# Side-chain substitutions in a minibinder against the ascorbate-specific PTS system EIIA component

The target was the ascorbate-specific PTS system EIIA component.

Target sequence: MLVKIIDKVEDYGEGIKISCNMLKEKGIIEEKYYNAIMSKIDEFGPYFCIADGVAMPHARPEDGSIETGVSVVKLNNPVDFLGKKISVFFTLSAKDNESHLGLLRQIAEVCMNKDKLNKIINSNNEKEIMEVF

Starting binder sequence: NDEELVAEAFKGDKLAMEVLVDARRKSKDEDPLTNVVIYFTHDVYEDLGLPIKDEAVKRVAKVIVDKVKKLAQ

Predicted complex (target, then binder):
Amino acid sequence: MLVKIIDKVEDYGEGIKISCNMLKEKGIIEEKYYNAIMSKIDEFGPYFCIADGVAMPHARPEDGSIETGVSVVKLNNPVDFLGKKISVFFTLSAKDNESHLGLLRQIAEVCMNKDKLNKIINSNNEKEIMEVF
Amino acid sequence: NDEELVAEAFKGDKLAMEVLVDARRKSKDEDPLTNVVIYFTHDVYEDLGLPIKDEAVKRVAKVIVDKVKKLAQ
């Protein structure tokens, strides 16, 4: 799991780009994966919002997933995501459906626990965020 | 119809259903379950190559949420 705390971004696309670059730098995704995510948002809107303040962007394995992994971008200042305020991006890459479900289980358990989610949103320490998982 | 195909495909995915049932059993909040199921329902539509419509997704998601809650009892 890759974690970065950012003070703010200009728009939600920058937030997703940063989280995708973290995955790309580790060889987890290809460059085109970001474009696929942005295309899904353009087509379907903000359906990636799985909890208050949380977005979980992802695309299909054929859209450039190399390995299974997740990056976390936590914003100190929330960004507008098509009418929703987002403080955390959990950007997923999964090489197959089983590993995708494994990642989703971990993230869903955190998002369904308000104490854990608040710990992530209020943290100034990347290690502290990693330890929630 | 497309909704029936998606609902049957989703319910037949034993691994996805197990993930959701386990999450529901450990959950303190109900709102994230619905959002997670909507997220998966979009994926199932896309896997089947079917047109995605918000109202249809929400109807299928409700069917799946109700089944997950029943299984999690």

All structures and binding outcomes described here were computed, and none was tested by experiment.

## The contacts with target Met112 and Leu104

When introduced into the starting binder, Ser27→Ile was predicted to impair binding. Ser27, in a binder loop, had rested against target Met112. With isoleucine there, the binder could not be placed reliably on the target, so no new contacts were available to explain the decline. The starting design remained the running best.

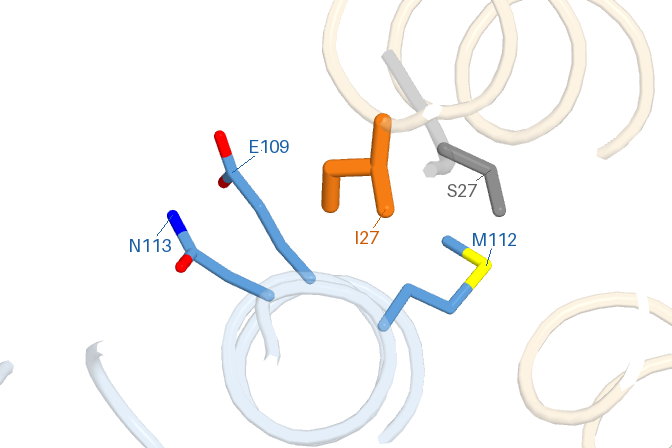
Ser27→Ile, with the old side chain in gray, the new one in orange, and target Glu109, Met112 and Asn113 in blue. These views use one predicted model apiece and draw its polar contacts as dashes; the description keeps to bonds found in a majority of the models.

Phe40→Leu, in binder helix 3, was expected to be highly beneficial for binding relative to the running best. Both side chains packed against Leu101 and Leu104 on a target helix, but the surrounding interface changed. Binder Asp13 gained a hydrogen bond to target Asn97, binder Glu18 formed a salt bridge with target Arg105, and binder Val36 met target Ile50. Binder Asp22 also no longer lay near the like charge of target Glu109. The aromatic ring may have been too bulky to let the two surfaces settle together. Leu40 was carried forward.

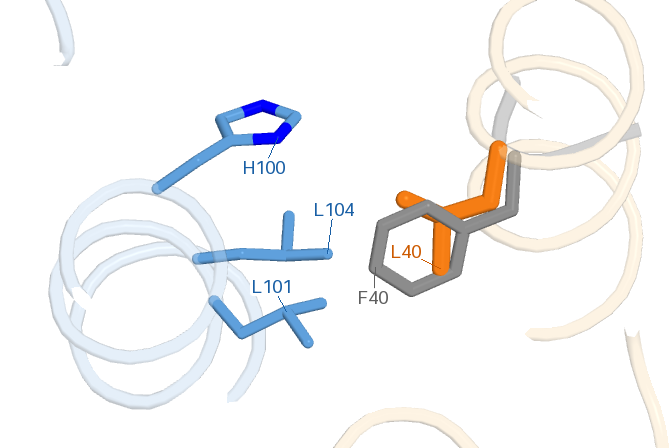
Phe40→Leu beside target His100, Leu101 and Leu104.

Leu40→Val on the binder left predicted binding about level with the running best. Where leucine had reached target Leu101 and Leu104, the shorter valine only grazed Leu104. Avoiding excess bulk therefore seemed to matter more here than filling the space completely. Leucine was retained.

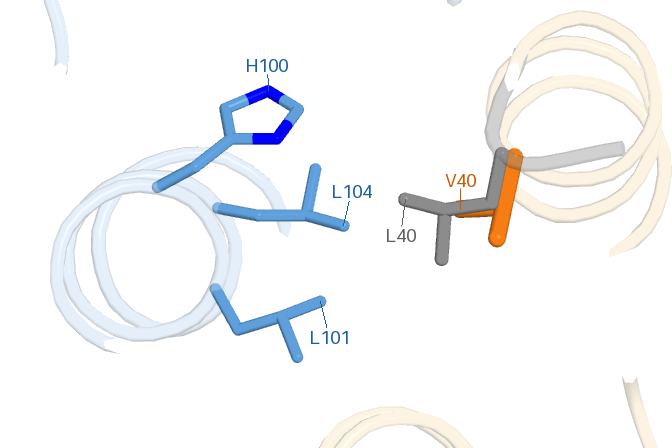
Leu40→Val beside target His100, Leu101 and Leu104.

## Around target Phe44, Ile50, His58 and Asn97

For Ile38→Met, in binder helix 3, modelled binding was much lower. Isoleucine had only brushed target Tyr47, and methionine made no lasting contact with the target. Elsewhere, binder Val36 lost its packing against target Ile50, while binder Asp29 came to touch target Lys114. The contacts at position 38 did not explain so large a loss, although an effect on the binder's own packing was possible. Ile38 was kept.

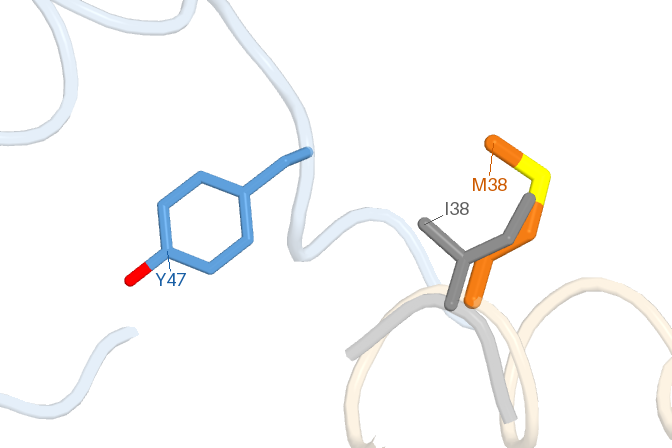
Ile38→Met near target Tyr47.

In the predictions, Ile52→Met appeared to compromise binding severely. This binder loop position lay against target Phe44 with either side chain, but the variant lost the salt bridge between binder Glu18 and target Arg105. A compact, branched side chain may have sat more firmly on the aromatic ring than the long, flexible methionine. The substitution was dropped.

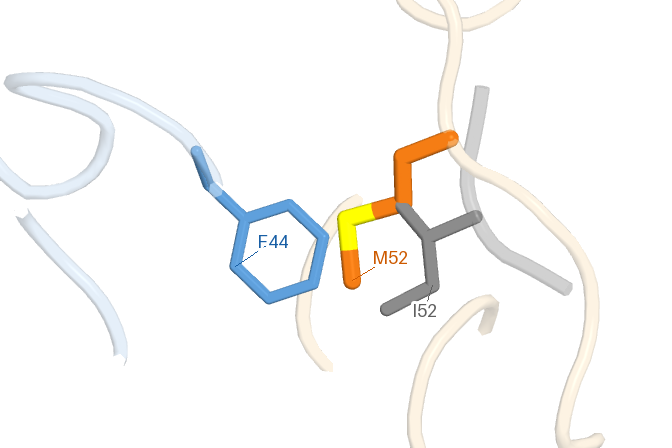
Ile52→Met beside target Phe44.

The computed effect of Asp13→Ile was to weaken binding greatly. Asp13, in a binder loop, had formed a hydrogen bond with target Asn97, whereas the variant yielded no dependable model of the complex. An isoleucine side chain cannot accept a hydrogen bond, so the loss of this polar pairing was a plausible cause. Asp13 stayed.

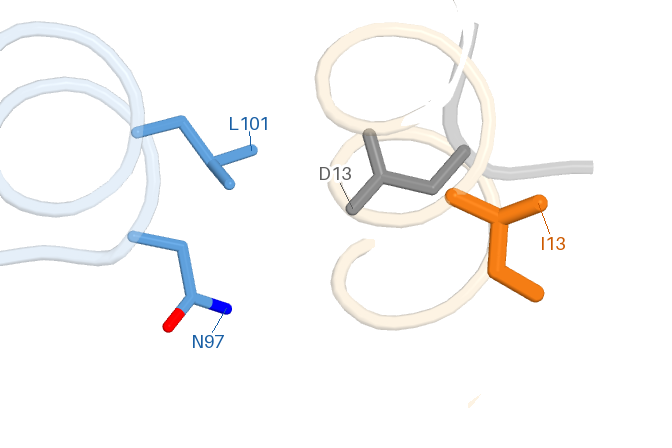
Asp13→Ile near target Asn97 and Leu101.

When placed in binder helix 3, Asn35→Ile was predicted to impair binding sharply. Asparagine had packed against Ile50 in a target loop, and after the substitution the binder's position became uncertain. A hydrophobic neighbor was thus no guarantee that a hydrophobic residue would fit. The β-branched side chain may have crowded the loop, or the polar amide may have better suited the loop's backbone. Asn35 was retained.

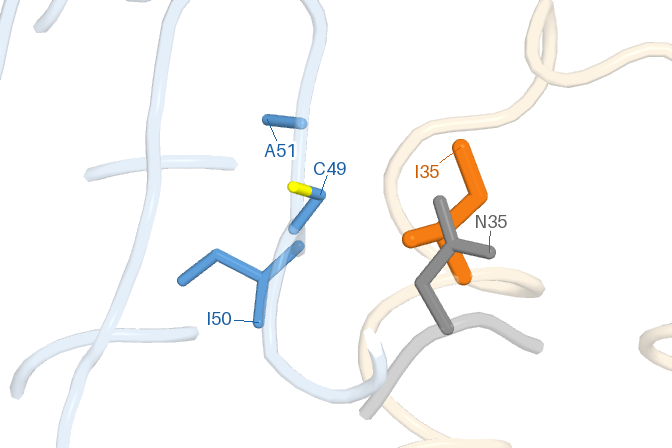
Asn35→Ile beside target Cys49, Ile50 and Ala51.

Asp43→Met, further along the same helix, was expected to be strongly detrimental to binding relative to the running best. Aspartate had hydrogen-bonded to target His58, while methionine instead pressed against target His58 and His100. Binder Leu40 lost contact with target Leu101, and the salt bridge from binder Glu18 to target Arg105 disappeared. A long, nonpolar side chain probably fitted poorly beside the histidines and disturbed the rest of the interface. The running best was unchanged.

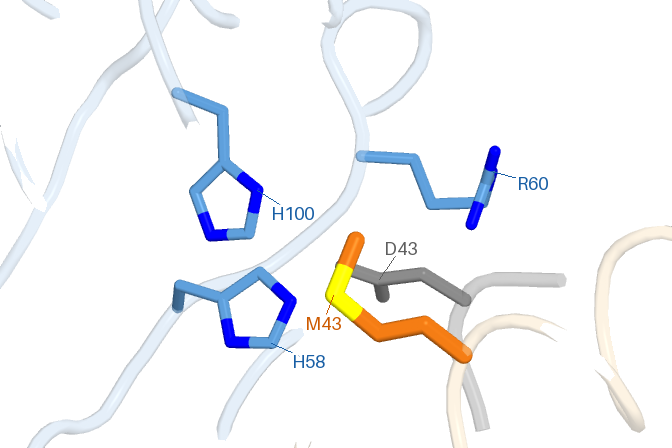
Asp43→Met among target His58, Arg60 and His100.

## The target helix from Ala108 to Met112

Pro32→Thr, in binder helix 3, put predicted binding far above the running best. Proline had touched target Met112, and threonine reached both Met112 and the adjacent Cys111. Binder Asn35 also gained a hydrogen bond to the backbone of target Ile50, and a backbone hydrogen bond linked binder Asp43 to target Arg60. Proline's ring constrains the main chain, so replacing it may have let the helix adjust along its length. Thr32 was carried forward with Leu40.

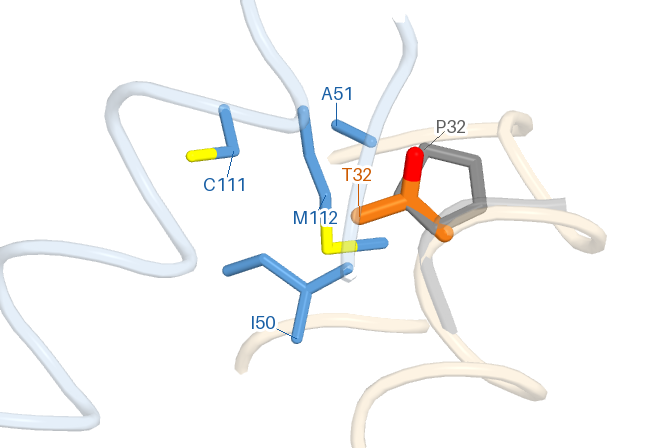
Pro32→Thr with target Ile50, Ala51, Cys111 and Met112.

For Ala23→Leu, in binder helix 2, computed binding was higher. Alanine had reached only target Met112, whereas leucine spread across target Ala108, Glu109 and Met112, and binder Leu33 joined the packing on that methionine.

There were costs. Binder Ser27 lost a hydrogen bond to the backbone of target Met112, binder Thr32 left target Cys111, and binder Asp43 lost its backbone hydrogen bond with target Arg60. Binder Asp22 again lay near the like-charged target Glu109. The broader hydrophobic contact apparently outweighed these changes, and Leu23 joined the running best.

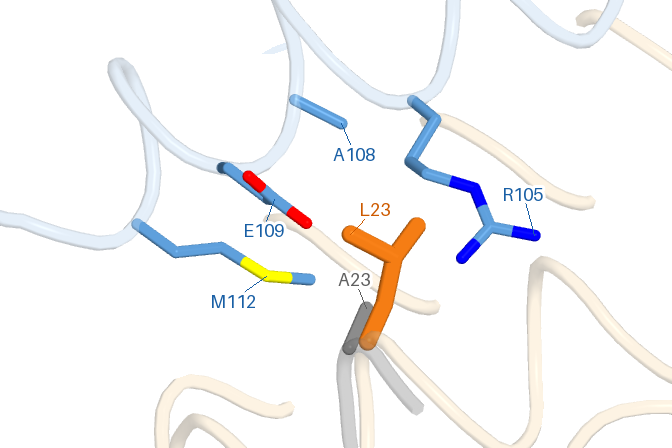
Ala23→Leu beside target Arg105, Ala108, Glu109 and Met112.

## The periphery and the surface around target Arg60

In the models, Gly12→Asn appeared to be neutral for binding. Neither residue at this position in binder helix 1 held a stable contact with the target, so the added amide presumably had no partner across the interface. Glycine was kept.

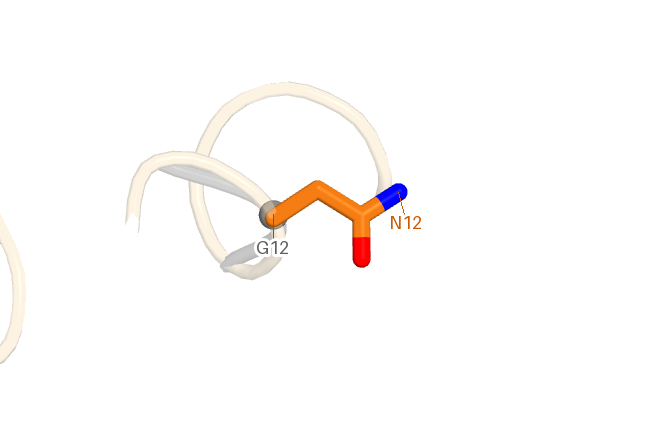
Gly12→Asn, with no target residue close enough to be drawn.

The predicted effect of Glu46→Tyr, in binder helix 3, was to leave binding essentially as it was. Glutamate had formed a salt bridge with target Lys40 and lain against target Arg60. Tyrosine kept only the arginine contact. Salt bridges exposed to water often contribute little net energy, which may have been true of this one. The substitution was not adopted.

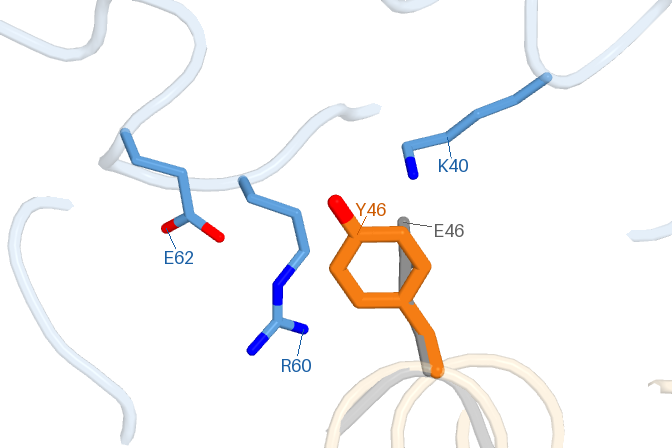
Glu46→Tyr near target Lys40, Arg60 and Glu62.

When introduced into the binder loop, Ile52→Leu had no appreciable effect on modelled binding. Leucine packed against target Phe44 as isoleucine had, although binder Glu46 now sat near the like charge of target Asp63. Taken with the methionine variant, this suggested that Phe44 suited a branched aliphatic partner, whichever carbon carried the branch. Ile52 remained.

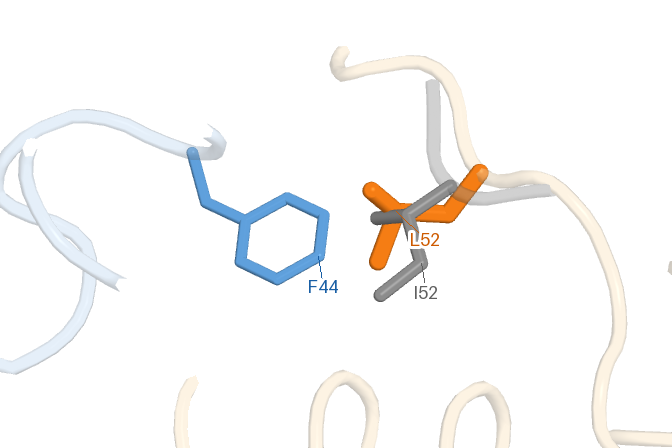
Ile52→Leu beside target Phe44.

Glu46→His was expected to be neutral for binding relative to the running best. Like tyrosine, histidine gave up the salt bridge to target Lys40 while staying against target Arg60. The two variants implied that binder position 46 did not need a negative charge. Glutamate was retained.

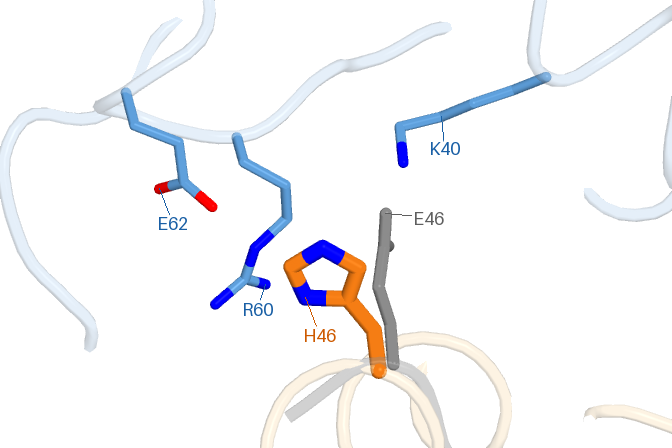
Glu46→His near target Lys40, Arg60 and Glu62.

Asp43→Asn on the binder left computed binding roughly flat. In the running best, aspartate hydrogen-bonded to target His58 and made both packing and ionic contacts with target Arg60. Asparagine only skimmed target Tyr47, Arg60 and His100, while binder Tyr39 gained a contact with target Tyr47 that may have compensated. Given the methionine result, small size and polarity seemed more important here than charge. Asp43 was kept.

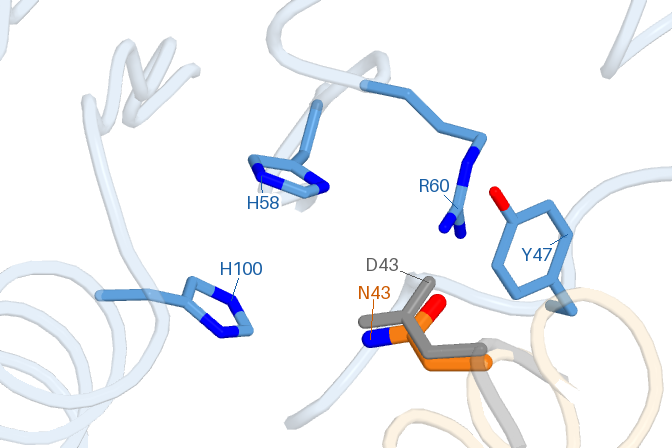
Asp43→Asn among target Tyr47, His58, Arg60 and His100.

## The face of binder helix 2

For Leu23→Phe, predicted binding was lower. Phenylalanine preserved the contacts with target Ala108 and Met112 but exchanged target Glu109 for Arg105. Binder Asp29 and Leu33 both lost their packing against target Met112. The rigid ring may have overfilled a space that alanine had underfilled, holding its neighbors away from the methionine. Leu23 was retained.

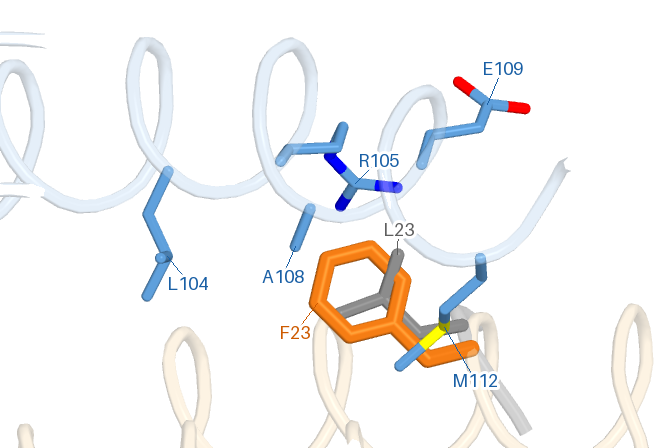
Leu23→Phe beside target Leu104, Arg105, Ala108, Glu109 and Met112.

## The interface as a whole

The best design of the series combined Ala23→Leu, Pro32→Thr and Phe40→Leu. It ranked far above the starting design in predicted binding, and its interface was modelled with confidence.

Final binder sequence: NDEELVAEAFKGDKLAMEVLVDLRRKSKDEDTLTNVVIYLTHDVYEDLGLPIKDEAVKRVAKVIVDKVKKLAQ

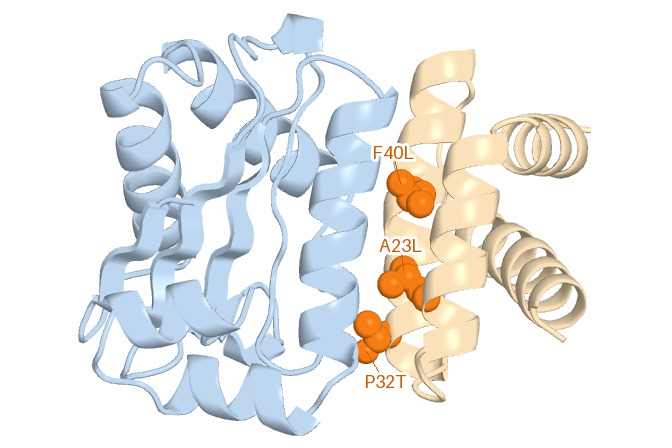
The final complex, with the target in pale blue, the binder in pale orange, and the side chains that differ from the start as orange spheres.

The predictions favored medium-sized aliphatic side chains against the target's helical surface: leucine at binder position 23 for target Ala108 and Met112, and leucine or valine at binder position 40 near target Leu104. They preferred threonine to proline at binder position 32, and isoleucine or leucine at binder position 52 against target Phe44. Small polar residues were favored elsewhere on the binder, with Asp13 facing target Asn97, Asn35 facing the backbone of target Ile50, and aspartate or asparagine at position 43 near target Arg60.

Other parts of the modelled interface were never varied. Binder Tyr39 lay among target Phe48, Met56, His58 and His100, and binder His42 covered target Phe44 and Tyr47. Binder Asp22, Lys26, Asp29 and Asp47 formed salt bridges with target Arg105, Glu109, Lys114 and Arg60, respectively.

Binder positions 12 and 46 tolerated the substitutions tried. The predictions favored avoiding phenylalanine at binder positions 23 and 40, methionine at 38, 43 and 52, and isoleucine in place of the small polar residues at 13, 27 and 35.